The target is a CopC domain-containing protein from Hyphomicrobium sp. GJ21.

Target sequence: MSKIRTLMFLGAVNLAGLSSAAVAHPKLIGTMPEANAVVTTGPSEIRLIFSERLEPSFSGAELKTQAGQKVDAGKAASDAKDTKQLVIPLPSPLPAGTYNVDWHAVAADSHPVKGSFSFTVKP

Starting minibinder sequence: QFHHLFDESSGADRELFEDLVRFLRRNYPDVRERLAKARELVRFLFDPPGEKYAVDKDAFIEALVEELA

Predicted complex (target, then binder):
């Protein structure tokens, strides 16, 4: 009982204080394909899953082959059911190979974040 | 004159500009904060070299700052 009340009080105070930190920076929680995944079928889309809602108009990704050649990708859009996810459609099936995804995003509160990951499509 | 800033570009450059104006006016009523955020976001968005905009970054910032001021 006292531990639960103490955690709730500290949690409320910490959330108020830590809310500055949590509000400050969106985080990438996951990707589909997962970072360093080896998939047997080229995906029809790339998904980026974030801790916060995003502005899709200011978010996107560049897909490149291992040799650095740009691969066509569609415009980023928010998932219809979860605005914390960006969906980047892929208009053509990906051939076998390793791909680099350089992504960028702007959260609804205007904080920018960027990063990269890779995945491999098997022959 | 300003029409020509986007005439040669894809609709993406104009769409980005219009979206930034709406977003920044809505979220930053203080002019100083709005202009600072505009510069930050344009520098961020034009930084990934893999995405090409027809309009030069400095020209884009100048036009955006004028529109938002």

Every structure and outcome here is a computed prediction, and none rests on measured binding.

Step 1 makes the binder mutations L45F and E51F, which seem to hurt predicted binding severely. Leu45, in helix 2, rests against the target's Phe58, while loop residue Glu51 lies near the like-charged target Glu62. The variant cannot be placed reliably on the target, so neither mutation can be singled out.

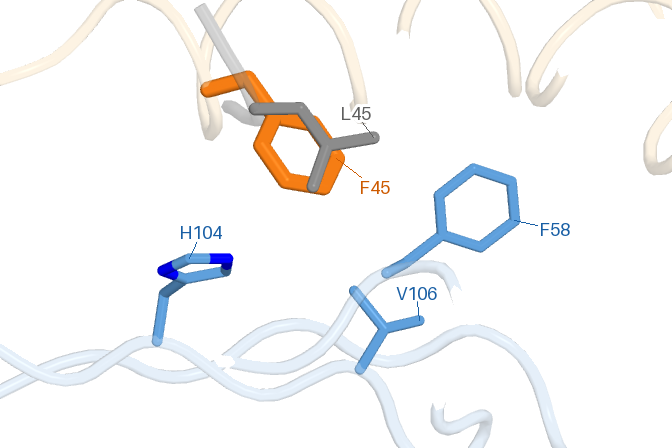
L45F beside target Phe58, His104 and Val106, with the old side chain gray, the new one orange and target residues blue. Throughout, dashed lines are the polar contacts of just the one model drawn; the discussion ignores those that don't recur across predictions.

Step 2 is Y28F, which raises predicted affinity over the starting design. Loop residue Tyr28 both touches and hydrogen-bonds to the target's Ser110, and Phe28 keeps only the packing. The hydroxyl may not repay the cost of taking it out of water. Y28F is carried forward.

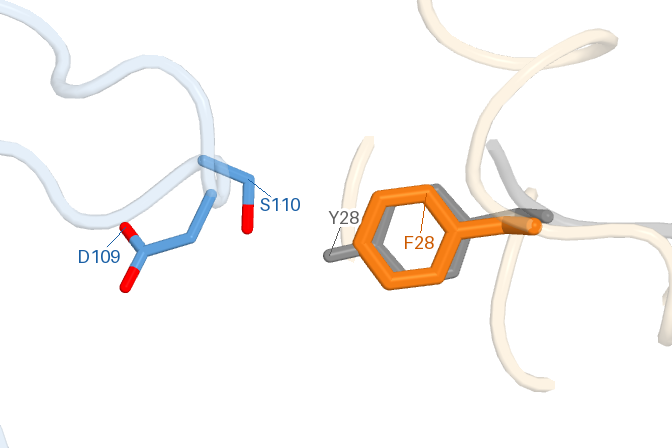
Y28F near target Asp109 and Ser110.

Step 3 tries P29G, and this variant may well bind about as tightly as the best design so far, by prediction. Neither residue at this loop position holds a lasting contact with the target. Binder Lys52 loses touch with target Glu62 at no evident cost. Pro29 stays.

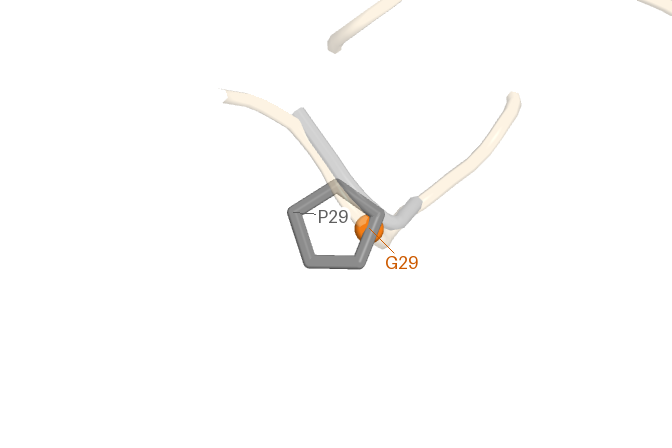
P29G, with no target residue close enough to draw.

Step 4 applies F23Q and yields a looser predicted binder. Phe23, in helix 1, lies against the target's Glu55, Phe58 and Ser110. Gln23 loses Glu55 but hydrogen-bonds to Ser110, and binder Asn27 gains bonds to Ser110 and the Ala108 backbone. Meanwhile, binder Lys37 loses its bond to Ser110, and binder Glu51 its salt bridge to target Lys64. The new polar contacts apparently cannot replace a broad aromatic face, and Phe23 is kept.

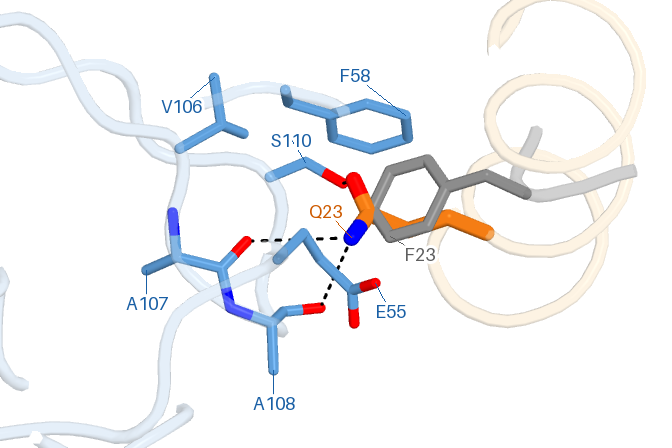
F23Q among target Glu55, Phe58, Val106, Ala107, Ala108 and Ser110.

Step 5 combines L20F and F44Q, and computed binding deteriorates sharply. Leu20, in helix 1, meets the target's Phe58, while Phe44, in helix 2, spreads over the target strand residues His104, Val106, Pro112, Val113 and Lys114. No dependable complex emerges. Crowding at position 20 or loss of the ring at 44 could be responsible, and both mutations are dropped.

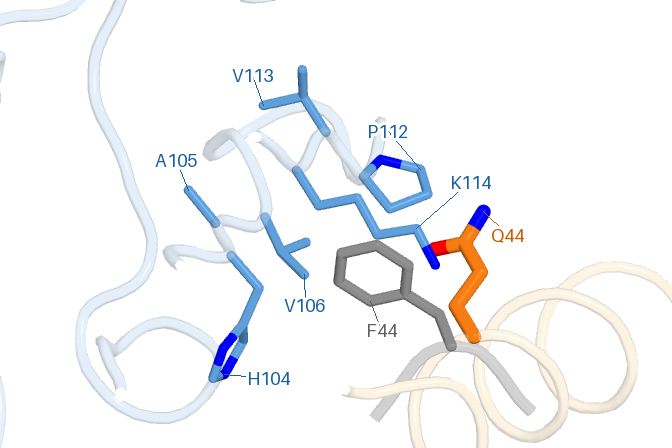
F44Q laid onto the earlier pose, with target His104, Ala105, Val106, Pro112, Val113 and Lys114.

Step 6 is F23G, which appears to do great harm to modelled binding. Without a side chain, position 23 lets go of the target's Glu55, Phe58 and Ser110. Binder Asn27 again gains hydrogen bonds, and Lys37 again loses its own. The larger loss than with glutamine suggests that filling this space matters, though glycine may also loosen the helix. Phe23 remains.

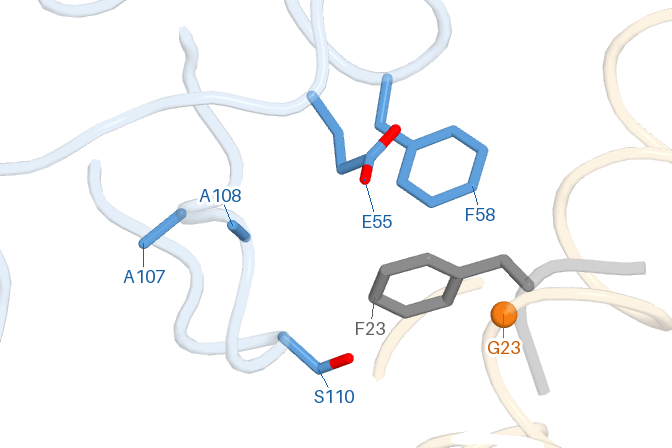
F23G near target Glu55, Phe58, Ala107, Ala108 and Ser110.

Step 7 pairs L16Y with F23H and greatly lowers predicted affinity relative to the best design so far. Tyr16, in helix 1, touches the target's Phe58 as leucine does. His23 keeps target Glu55 and Phe58, but trades packing for a hydrogen bond at Ser110. Binder Glu15 loses its salt bridge to target Lys75, and binder Asp19 parts from target Ser57. A bulkier residue 16 or a more polar ring at 23 may unsettle the helix. Neither is kept.

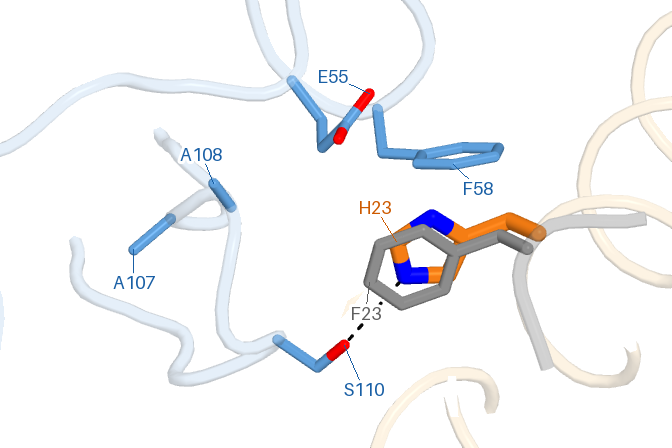
F23H near target Glu55, Phe58, Ala107, Ala108 and Ser110.

Step 8 introduces E18D and L45Q, a variant expected to bind much less tightly than the best design so far. Glu18, in helix 1, has no regular target partner, whereas Leu45 sits against target Phe58. The binding arrangement becomes uncertain. A polar amide in that oily contact is a plausible cause, but aspartate also suits helices less well than glutamate. Both are set aside.

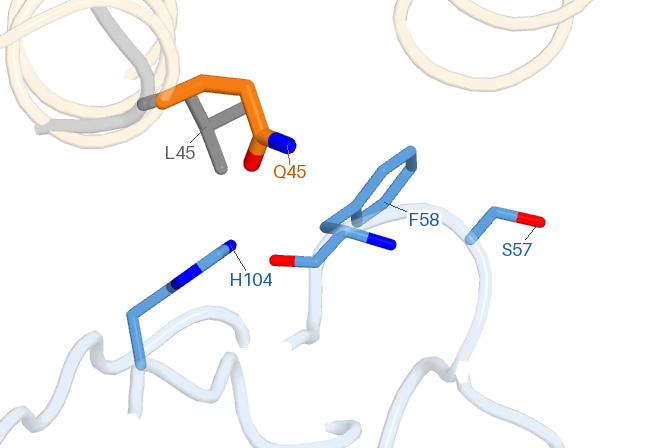
L45Q beside target Ser57, Phe58 and His104.

Step 9 applies D19Y and E51Y, giving a far looser binder in the prediction. Asp19, in helix 1, hydrogen-bonds to the target's Ser57 and touches Phe58, and Glu51 forms a salt bridge with target Lys64. Swapping both acids for large rings leaves no trustworthy placement from which to read the cause. The acids stay.

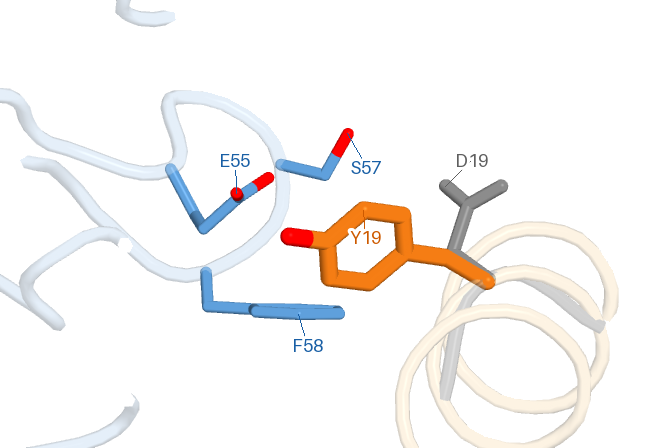
D19Y laid onto the earlier pose, with target Glu55, Ser57 and Phe58.

Step 10 makes D19G and F28Y, and computed binding weakens. Gly19 loses the target's Ser57 and only grazes Phe58. Tyr28 regains its hydrogen bond to target Ser110, while binder Lys37 loses its bond to that residue. Since tyrosine already fared worse than phenylalanine in step 2, the share due to glycine is unclear. Neither mutation is retained.

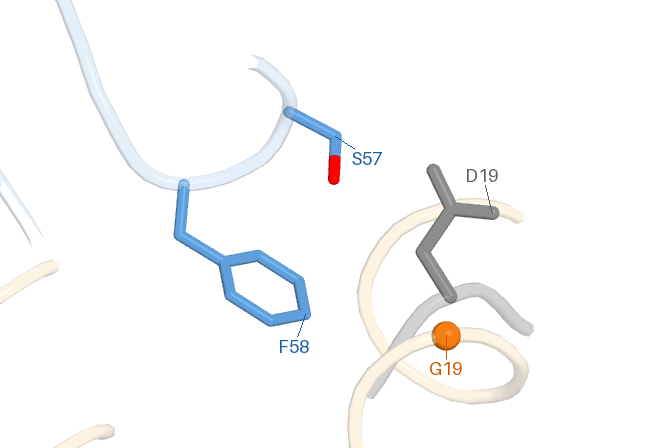
D19G beside target Ser57 and Phe58.

Step 11 brings L20P and E40R, which seem very damaging to predicted binding. Leu20 leans on the target's Phe58, and Glu40, in helix 2, just brushes target Pro112. The variant finds no well-defined position. Proline probably disrupts helix 1, although the charge reversal is not tested separately. Both are discarded.

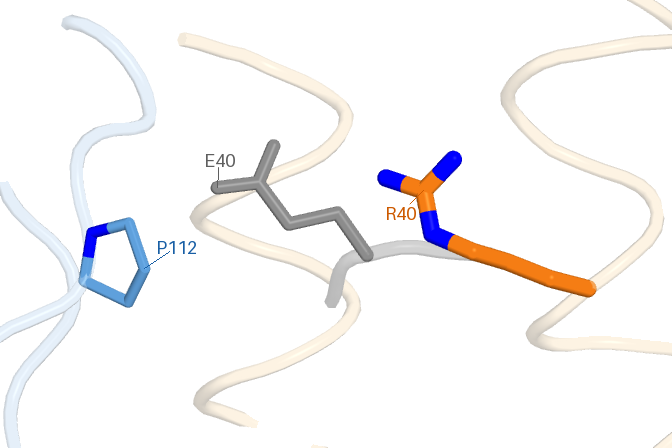
E40R laid onto the earlier pose, with target Pro112.

Step 12 combines N27R and P48A, raising predicted affinity above the best design so far. Asn27, in helix 1, scarcely reaches the target's Ala108, but the longer Arg27 hydrogen-bonds to its backbone and lies against the acidic target Asp109. In the binder's loop, Ala48 meets target His104, whereas Pro48 has no steady partner. Binder Pro49 now touches target Glu62 and Asp102, and the binder's Gly50 backbone bonds to Glu62.

Removing the proline may let this loop settle onto the target, but either mutation could drive the gain. It comes despite losing the hydrogen bond from binder Asp19 to Ser57 and the salt bridges from binder Asp47 and Glu51 to Lys114 and Lys64. Both mutations are carried forward.

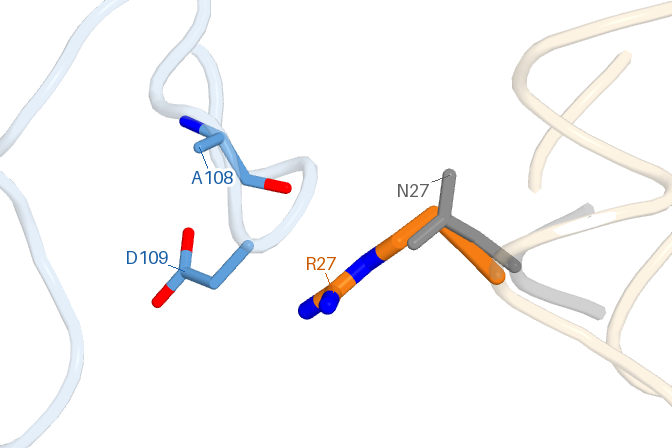
N27R beside target Ala108 and Asp109.

Step 13 tests L45M, which is expected to bind about as well as the best design so far. Methionine, also nonpolar and flexible, preserves the contact with target Phe58. Binder Asp19 regains its bond to Ser57, Arg27 switches from the Ala108 backbone to that of Asp109, and Lys37 loses its bond to Ser110. These shifts seem to balance, and Leu45 stays.

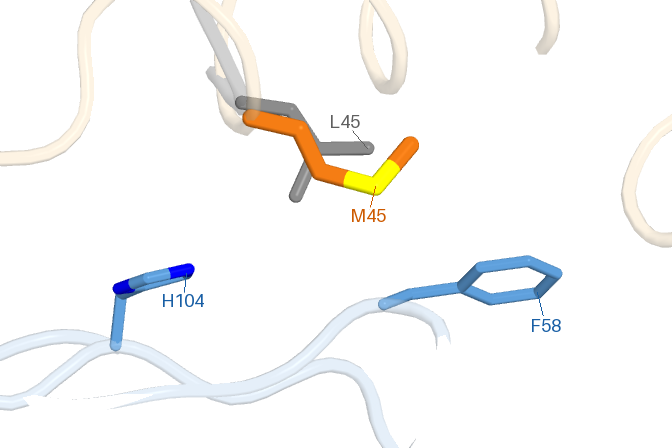
L45M beside target Phe58 and His104.

Step 14 applies F44L and E51G, producing a much weaker predicted binder. Leu44 keeps the target's Pro112 but loses His104, Val106, Val113 and Lys114, and Gly51 gives up the contact that Glu51 now makes with His104. Leucine looks too small to span this surface, though the glycine may share the blame. Neither is adopted.

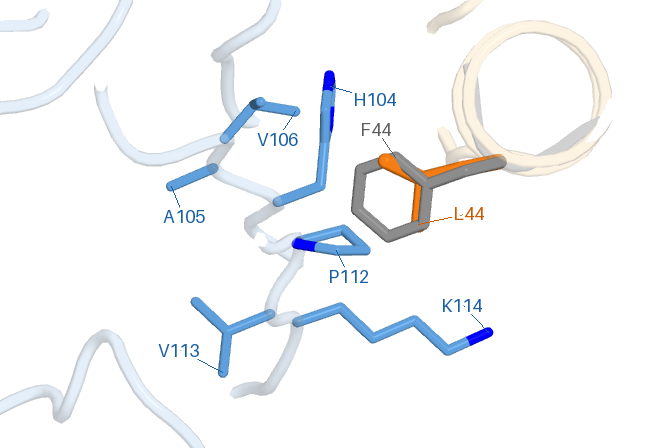
F44L among target His104, Ala105, Val106, Pro112, Val113 and Lys114.

Step 15 makes F44R and L45V, and modelled binding falls steeply. The mutations put a charge where Phe44 covers the target's strands and shorten the side chain that reaches target Phe58. No convincing complex forms. Either change could undermine the nonpolar face of helix 2, and both are dropped.

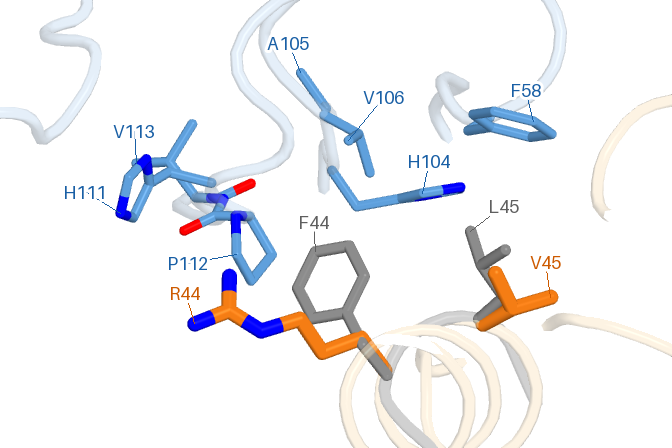
F44R and L45V laid onto the earlier pose, with target Phe58, His104, Ala105, Val106, His111, Pro112 and Val113.

Step 16 is K37L, which appears to hurt predicted binding badly. Lys37, in helix 2, both touches and hydrogen-bonds to the target's Ser110, and Leu37 only touches it. Binder Glu40 also leaves target Pro112, and binder Lys52 comes near the like-charged target Lys70. The same hydrogen bond vanishes harmlessly in step 13, so its loss does not fully explain the drop. Lys37 is kept.

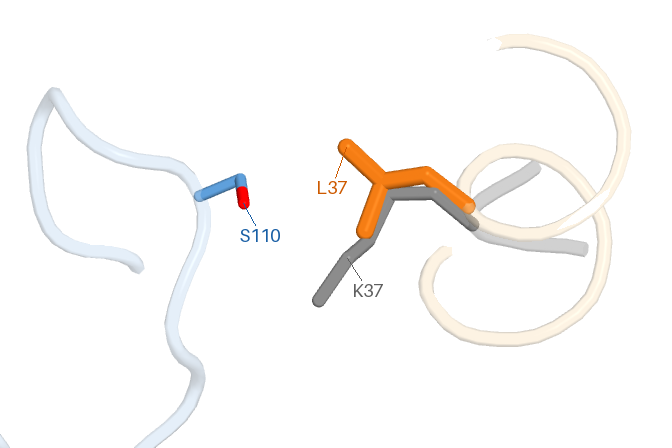
K37L beside target Ser110.

The best design overall carries N27R, Y28F and P48A. It is predicted to bind far better than the starting design, with a confidently modelled interface.

Final sequence: QFHHLFDESSGADRELFEDLVRFLRRRFPDVRERLAKARELVRFLFDAPGEKYAVDKDAFIEALVEELA

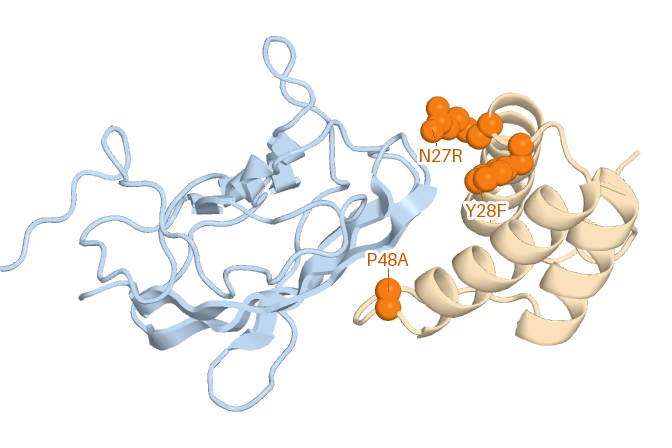
The final complex, with the target pale blue, the binder pale orange and side chains that differ from the start as orange spheres.

The predictions favor a binder that surrounds the target's Phe58 with Leu16, Leu20, Phe23 and Leu45, and covers the strand surface around Val106 and Pro112 with Leu41 and Phe44. Position 23 prefers a large nonpolar ring. Position 44 probably does too, though it changes only alongside other mutations, and position 45 accepts leucine or methionine.

Beside target Ser110, the predictions favor phenylalanine over tyrosine at binder position 28, and lysine over leucine at 37. They also favor the pairing of a long, basic Arg27, reaching the target's Ala108 and Asp109, with a small Ala48 in the loop that meets its Glu62, Asp102 and His104. They argue against shrinking either central phenylalanine, putting proline or glycine into helix 1's contact face, and trading nonpolar packing for extra hydrogen bonds.